# Fitting a nanobody to a mixed polar and apolar surface

The site on the DUF211 domain-containing protein from Thermoprotei posed a familiar chemical problem. Leucine, proline, isoleucine and tyrosine lay among acidic and basic side chains, across a surface built from loops, strands and helices. Burying apolar groups is generally favorable, but taking water away from their charged neighbors has a cost, and a binder had to balance the two.

Target sequence: MNTFKYRTWYLDNDLQVRGWVPSNSDIGVTKLTLDVLKPREISITDLALALGEIKGINNVEIYVTEVDAKTETLKITISGWNIPPEEIEELINKYGSIRSIDAVVVSRKRQ

Starting nanobody (VHH) sequence: QWQLVESGGGLVQAGGSLRLSCTASGFTVSDAVMGWYRQTAGNEREWVAVIYPSGTTNYADSVKGRFTISRDNAKNTVYLQMNSLKPEDTAVYYCAAIDFSGGLRYHWGQGTPVTVSS

This is the structural model for those sequences.
């Protein structure tokens, strides 16, 4: 199992904090779209419910885009406020293999 | 290096029960998607049951309500409790671990035969 795939600059060590600013509390990831390959026996309902328990997530949409004899390709769209991409990816990798991250939306909270 | 050894198969009368065991080495069963599959002669392996790392389970329609997958993390072992057995449950039963590193890979045991007589 690959536990090493995604690290952020500002968690690497304090020397890599160029993207860390006080205004980070006003900026958050609001949408993430992933292309995932899963075995047919793994339930998209179970995956969606598991993702929905992650803090910050408001909506989980899963579409089956391709079907093979033994696998299905999924388009997973996750939205909310300040959703945690690393935690989402770790959870998805317990249900299937992420082929790509197709979209990331970052939004600023305004007053 | 991932190894799976099934046991518990045998001959049983219709309506009877059997418990299959699958002991893993080289990895921790609670970190992987673990499943039971079965195969009859001349056919492809058929999925039976799955247990996720979270402990959530799922079953093929043909066995729902009769079969229960479970695990004992201390023994690094996955079980299939098979109740109300029918002749159509006759097959070689395989345990598998699904490895998502580097794509999709199944790691299979050697299988344990189950025969259900009428």
């Amino acid at each position: 199992m690959n536990t090493f795939k995604y690290r952020t600059w500002y968690l690497d060590n304090d020397l890599q904090v160029r993207g860390w600013v006080p205004s980070n509390s006003d900026i958050g990831v609001t949408k993430l779209t992933l292309d995932v390959l899963k075995p047919r026996e793994i339930s998209i309902t179970d995956l969606a419910l598991a993702l929905g328990e992650i803090k910050g997530i408001n909506n989980v949409e899963i579409y089956v885009t391709e079907v093979d004899a033994k696998t299905e390709t999924l388009k997973i769209t996750i939205s909310g406020w300040n959703i945690p991409p690393e935690e989402i990816e770790e959870l998805i990798n317990k249900y299937g293999s992420i082929r790509s991250i197709d979209a990331v939306v970052v939004s600023r909270k305004r007053q | 290096q991932w190894q799976l050894v099934e046991s518990g198969g045998g001959l049983v009368q219709a309506g009877g029960s059997l418990r299959l065991s699958c002991t893993a080495s080289g990895f921790t069963v609670s970190d992987a998607v673990m499943g039971w599959y079965r195969q009859t002669a001349g056919n492809e392996r058929e999925w039976v049951a799955v247990i996720y790392p979270s402990g959530t389970t799922n079953y093929a329609d043909s066995v729902k309500g009769r079969f229960t997958i479970s695990r004992d993390n201390a023994k690094n072992t996955v079980y299939l409790q098979m109740n109300s057995l029918k002749p159509e449950d006759t097959a070689v039963y395989y345990c598998a671990a699904i490895d998502f590193s580097g794509g999709l890979r199944y790691h299979w045991g050697q299988g344990t035969p189950v025969t259900v007589s009428s």

No experiment stood behind the structures or binding outcomes described here; all were computed predictions. Residues were numbered sequentially along each chain, without an antibody numbering scheme, and CDR1, CDR2 and CDR3 denote the nanobody's variable loops. Every replacement was made in the binder, and each variant was compared with the baseline, meaning the best design up to that point.

## CDR3 and CDR1 against target P39 and I42

The first variant, L104V, shortened a CDR3 leucine that lay against target L37, K38 and P39. Compared with the starting baseline, it produced tighter predicted binding and was carried forward. The valine kept L37 and P39 but gave up K38, while binder F100 gained contact with target S97. A compact, branched side chain may have let the loop settle more closely against the target.

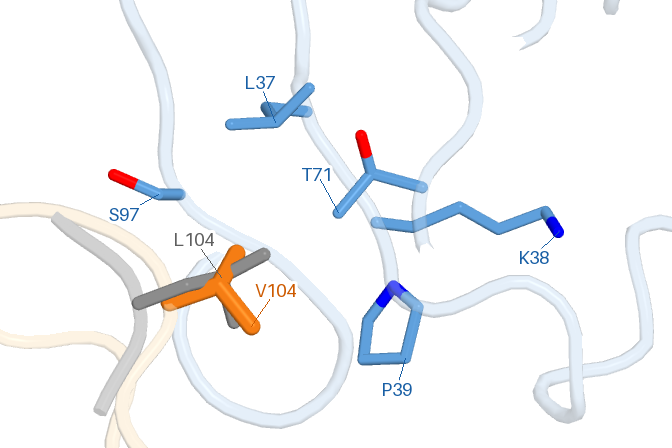
L104V near target L37, K38, P39 and S97, with the old side chain gray, the new one orange and target residues blue. The close-ups each come from a single predicted structure, whose polar contacts are dashed; a bond that most other predictions lack is treated as absent in the text.

F100V replaced the CDR3 phenylalanine that spread across target P39, I42, K94, Y95, G96 and S97. The calculations indicated that it strongly disfavored complex formation, so the baseline kept F100. No reliable bound arrangement emerged. Valine is apolar, but it was probably much too short to cover the patch that the ring had spanned.

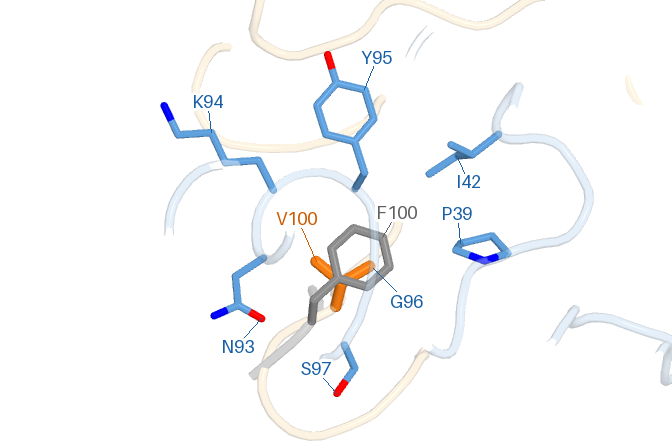
F100V with target P39, I42 and the stretch from N93 to S97.

In CDR1, V33F enlarged a valine that touched target I42. This variant looked like a wash in the predictions and was not adopted. The ring held I42 and reached target Y95. Elsewhere, binder I98 met target E41 and binder Y106 met target K70, but binder F100 lost target S97. There was apparently room for a larger apolar group, although the added contacts brought no net benefit.

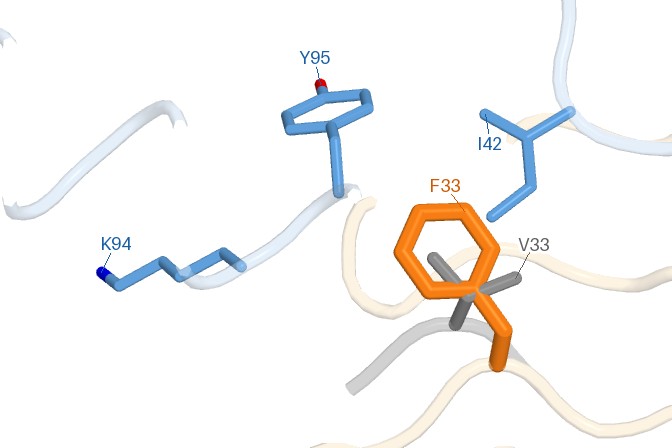
V33F beside target I42, K94 and Y95.

F100L put leucine in place of the ring that covered target P39, I42 and K94 through S97. When introduced into the binder, it impaired predicted binding, and phenylalanine stayed. Leucine still touched P39, K94, Y95 and G96, and its backbone formed a hydrogen bond to S97, while binder V104 reached target K38. Its contact with I42, however, was missing. Leucine seemed to fill part of the ring's role, consistent with a milder penalty than valine's.

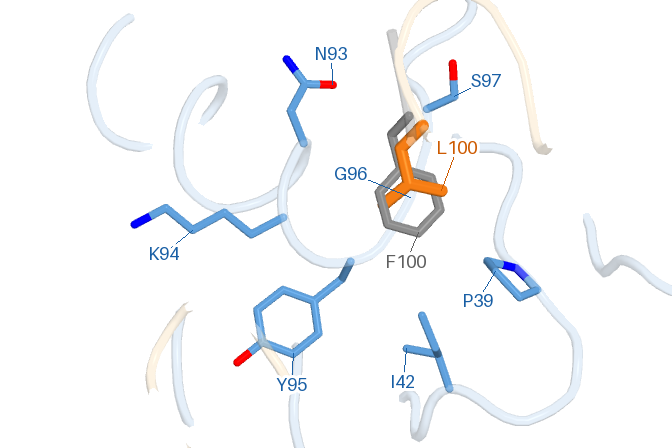
F100L among target P39, I42, K94, Y95, G96 and S97.

## CDR2 beside target D46

Y52K replaced a CDR2 tyrosine that rested against target I42, D46 and Y95 and formed a hydrogen bond to the backbone of target S43. The predicted outcome was essentially no change in affinity, and the baseline retained tyrosine. Lysine lost I42 and S43, kept D46 and Y95, and made a salt bridge to D46. Binder F100 also picked up target N93, and binder V104 picked up target K38. The new charge pair plausibly made up for the lost interactions.

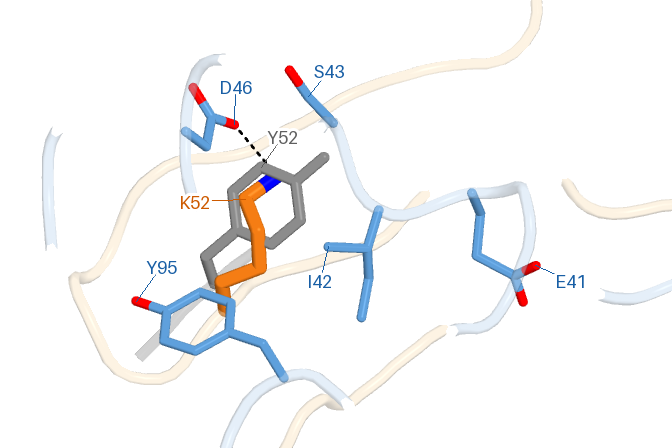
Y52K with target I42, S43, D46 and Y95.

## Target S97 and the loop from E41 to S43

G103Q added a side chain to a CDR3 glycine whose backbone formed a hydrogen bond with target S97. When this replacement was applied, predicted binding went down, so it was set aside. The variant could not be placed on the target with confidence. Glycine can adopt backbone angles that strain other residues, and the loop may have needed that freedom to reach S97.

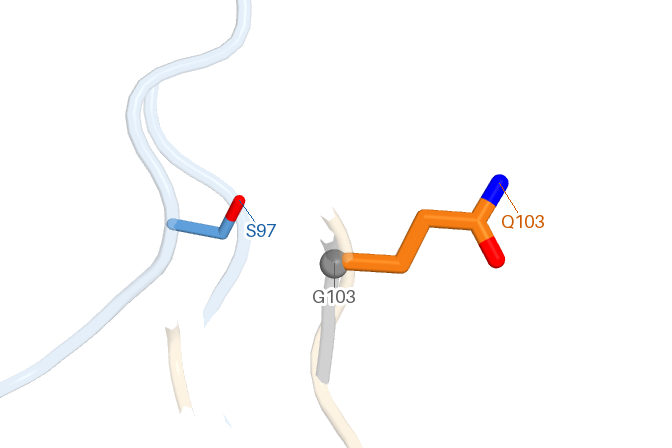
G103Q next to target S97.

V33N put a polar amide where binder valine had touched target I42. Compared with the baseline, it produced far looser predicted binding and was dropped. The modelled complex was too uncertain for its contacts to be read. Since phenylalanine had been tolerated here, polarity was a likelier cause than size: an isoleucine side chain offers an amide no hydrogen bonds to replace those with water.

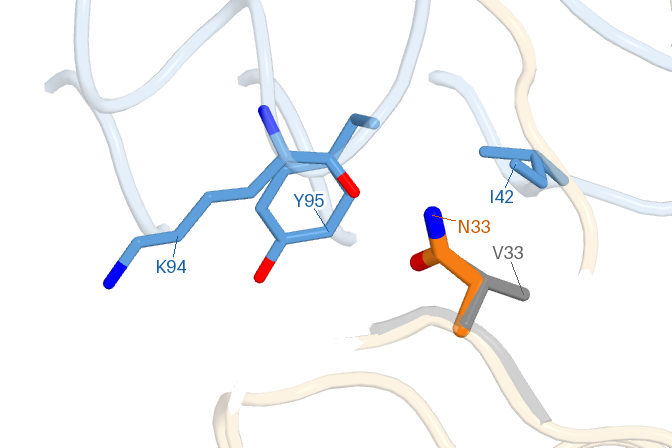
V33N laid onto the earlier design's pose, near target I42, K94 and Y95.

Y106H changed a CDR3 tyrosine that both leaned on target E41 and formed a hydrogen bond to it. The calculations indicated that histidine strongly disfavored complex formation, and the baseline stood. No dependable binding geometry was found. Histidine can donate a hydrogen bond, but its shorter reach may have left the donor too far from the glutamate.

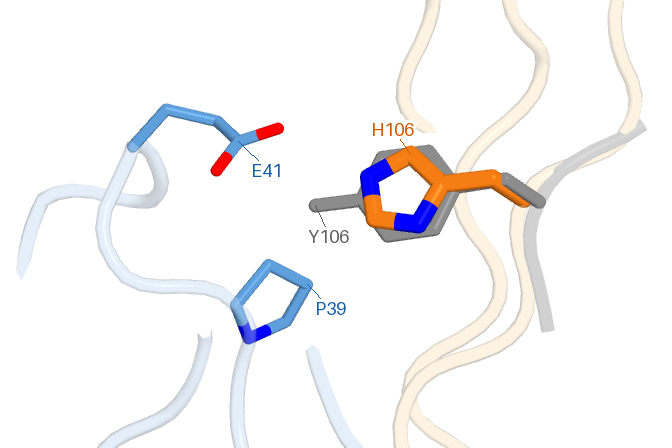
Y106H superimposed on the earlier design's pose, with target P39 and E41.

Y52F removed only the hydroxyl from the binder tyrosine that contacted target I42, D46 and Y95 and bonded to the S43 backbone. In the predictions it looked like a large step backward, and it was not kept. Its position on the target was unresolved. Together with the neutral result for lysine, this suggested that a suitable polar interaction mattered more here than an aromatic ring alone.

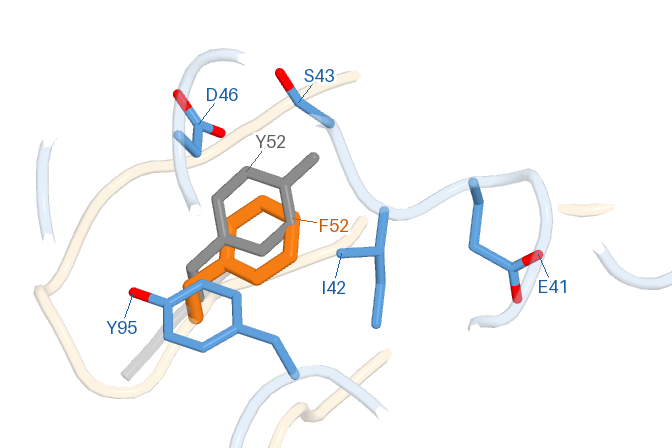
Y52F beside target I42, S43, D46 and Y95.

G103V placed a branched apolar residue at the binder glycine whose backbone bonded to target S97. Once introduced, it impaired computed binding, so glycine remained. As with glutamine, no trustworthy complex was obtained. Similar penalties from polar and apolar side chains pointed toward limited space or backbone strain, although neither could be confirmed from contacts.

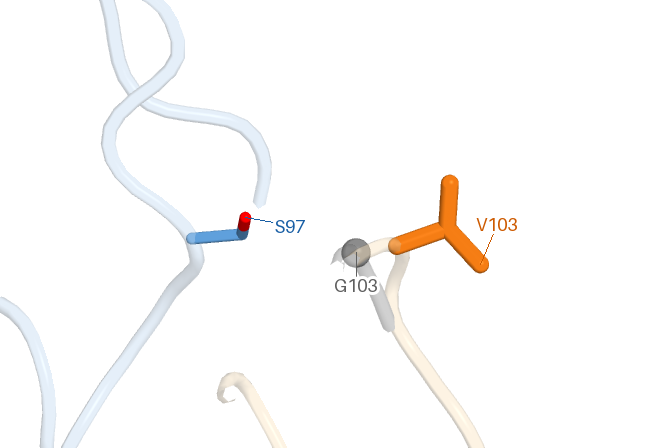
G103V next to target S97.

Y52R brought arginine to the position where binder tyrosine met target I42, D46, Y95 and the S43 backbone. The predicted outcome was a loss of affinity, and the baseline was unchanged. Arginine touched I42 and Y95 and formed a salt bridge to D46, while binder V104 gained target K38. The S43 bond was gone, but lysine had lost it too, so the contacts did not explain the difference between these two cations. Perhaps the broad guanidinium group fitted less comfortably than lysine's small amine.

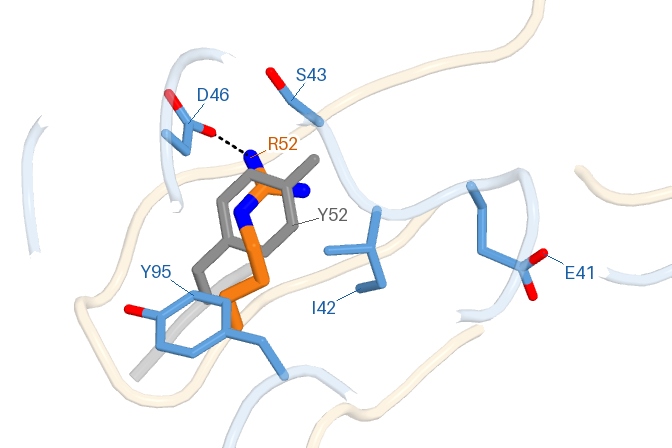
Y52R with target I42, S43, D46 and Y95.

## CDR3 along target L37, P39 and E41

Y106L substituted leucine for the binder tyrosine that lay against target E41 and donated a hydrogen bond to it. With this replacement applied, predicted binding went down sharply, and tyrosine was retained. The calculations gave no convincing placement for the variant. Leucine has no side-chain donor, so it probably offered the carboxylate little in return for displaced water.

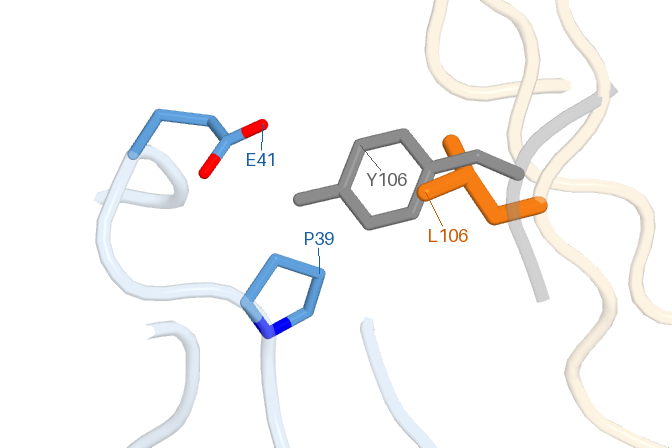
Y106L laid onto the earlier design's pose, beside target P39 and E41.

Y106I exchanged the same tyrosine, with its packing and hydrogen bond to target E41, for isoleucine. Against the baseline, it produced much looser predicted binding and was discarded. The bound geometry was again uncertain. Moving the branch point did not help, which suggested that both aliphatic residues lacked something tyrosine supplied, whether its ring, its hydroxyl or both.

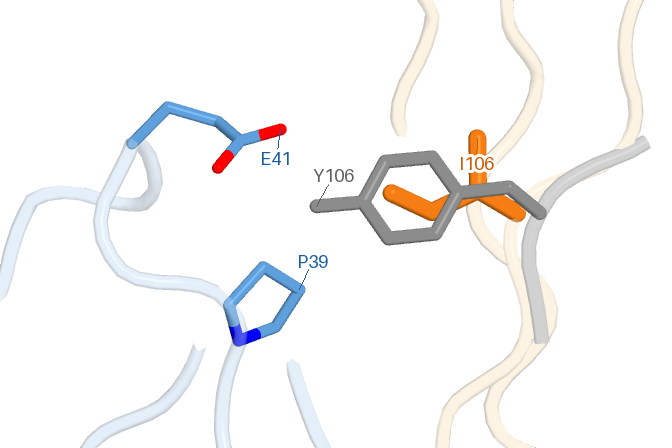
Y106I overlaid on the earlier design's pose, with target P39 and E41.

V104W placed an indole where binder valine touched target L37 and P39. The calculations indicated that it heavily disfavored complex formation, so valine stayed. No contacts could be assigned reliably. Across this position, valine ranked above leucine and tryptophan far below valine, a pattern consistent with a snug space suited to a small apolar group.

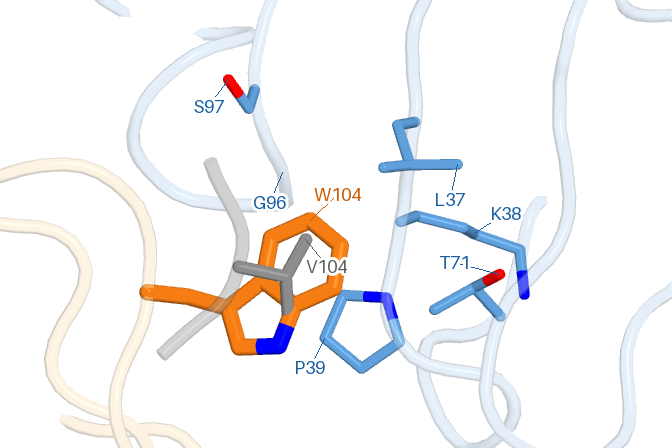
V104W near target L37, K38, P39, T71, G96 and S97.

F100E introduced a carboxylate in place of the binder ring lying over target P39, I42 and K94 through S97. It looked like a major step backward in the predictions and was left behind. No well-defined complex resulted. Although target K94 offered a nearby positive charge, the likely costs were lost ring packing and the burial of an acid against largely apolar groups.

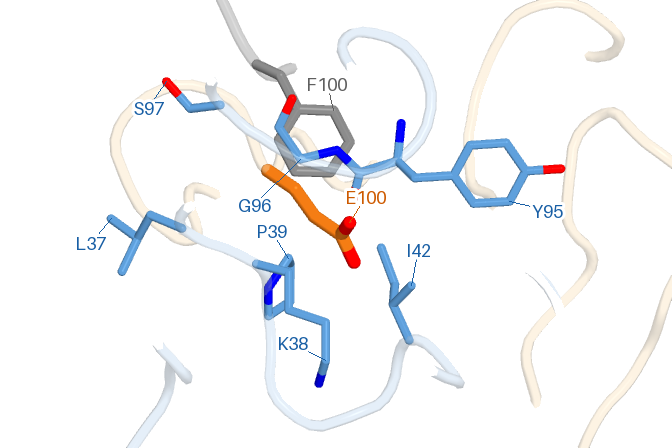
F100E laid onto the earlier design's pose, with target K38, P39, I42, Y95 and S97.

## Around target Y95 and E41

S54T added a methyl group to a CDR2 serine that only grazed target Y95. When introduced into the binder, it improved predicted binding and became part of the baseline. Threonine itself still made only marginal contact with Y95. The gains appeared elsewhere: binder V50 and I98 came against target E41, and binder N58 formed a hydrogen bond to the E41 backbone. The effect was therefore probably indirect, with the branched residue adjusting the shape or seating of CDR2.

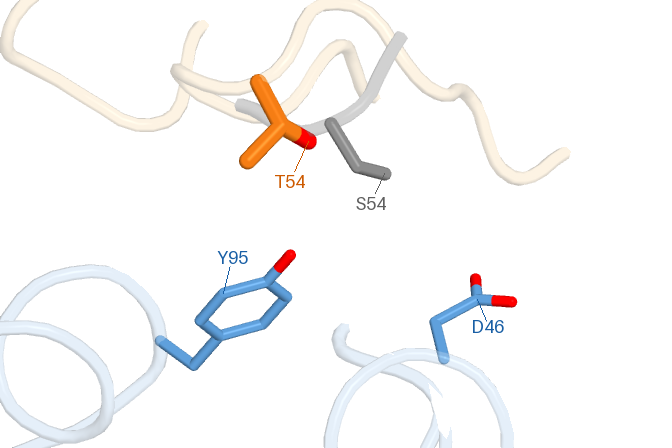
S54T near target D46 and Y95.

Y106F, made on this new baseline, removed the hydroxyl from the tyrosine that touched and bonded to target E41. The predicted outcome was a large loss of affinity, so Y106 was kept. The variant had no credible docked arrangement. Because the ring was preserved, this was the cleanest evidence that the hydroxyl mattered. Taken with histidine, leucine and isoleucine, it suggested a need for a donor held at tyrosine's reach.

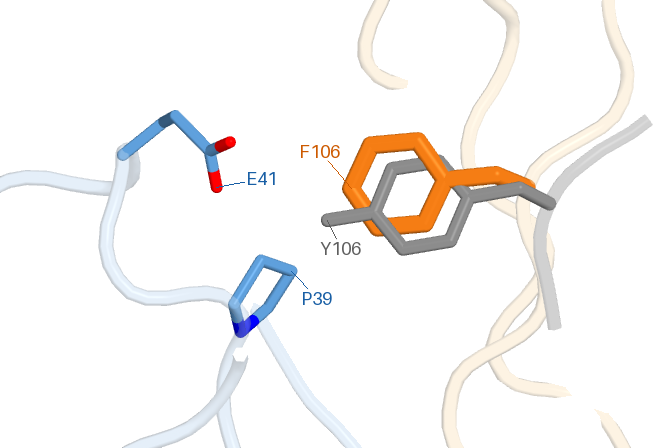
Y106F beside target P39 and E41.

T56G removed the side chain of a CDR2 threonine that had no persistent contact with the target. When it was applied, predicted binding went up, and the replacement was carried forward. Glycine made no lasting contact either, but binder T54 now rested against target Y95, while binder I98 lost target E41. These small shifts did not fully explain the gain. Added backbone freedom may have allowed the loop to turn more favorably.

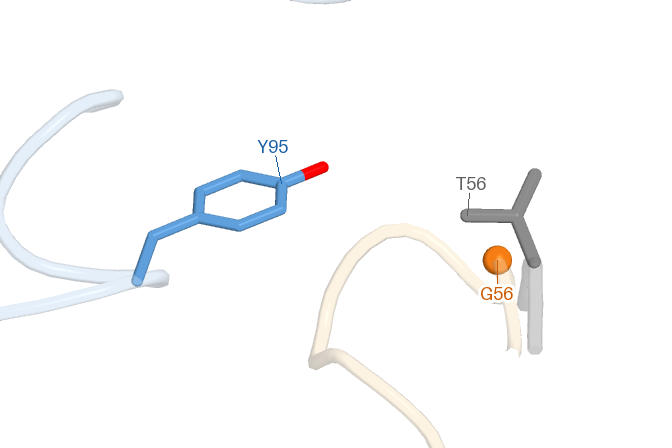
T56G with target Y95.

## The interface as a whole

The best design overall combined S54T/T56G/L104V. It ranked far above the start in predicted binding, and its interface was modelled with confidence.

Final nanobody sequence: QWQLVESGGGLVQAGGSLRLSCTASGFTVSDAVMGWYRQTAGNEREWVAVIYPTGGTNYADSVKGRFTISRDNAKNTVYLQMNSLKPEDTAVYYCAAIDFSGGVRYHWGQGTPVTVSS

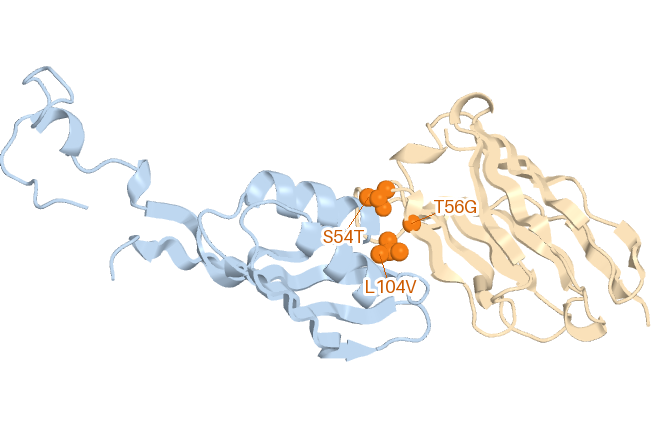
The whole final complex, with the target pale blue, the binder pale orange and the replacements S54T/T56G/L104V marked by orange spheres.

The predictions favored a binder that covered the target's apolar patch with side chains of well-matched size. Binder F100 spanned target P39, I42 and K94 through S97, and its ring was preferred to every smaller or charged alternative tried. Around it, a compact V104 suited target L37 and P39, binder I98 lay against P39, and binder position 33 accepted either valine or phenylalanine against target I42.

They also favored specific partners for the target's acids. Target E41 received hydrogen bonds from binder Y106 and framework Y37, lay against binder W47 and V50, and bonded through its backbone to binder N58. Of these binder positions only 106 was varied, and tyrosine was strongly preferred. In the final model, binder Y52 bonded to both target D46 and the S43 backbone, and lysine was the only tested substitute that had matched it. Nearby, binder P53 touched target K94. Threonine was favored at binder position 54, where it ultimately formed a hydrogen bond to target Y95, and glycine was favored at binder positions 56 and 103.

The changes to avoid, according to the predictions, were stripping the hydroxyl from binder Y52 or Y106, shrinking or charging F100, and placing arginine at 52, a polar amide at 33, a bulky ring at 104, or glutamine or valine at 103.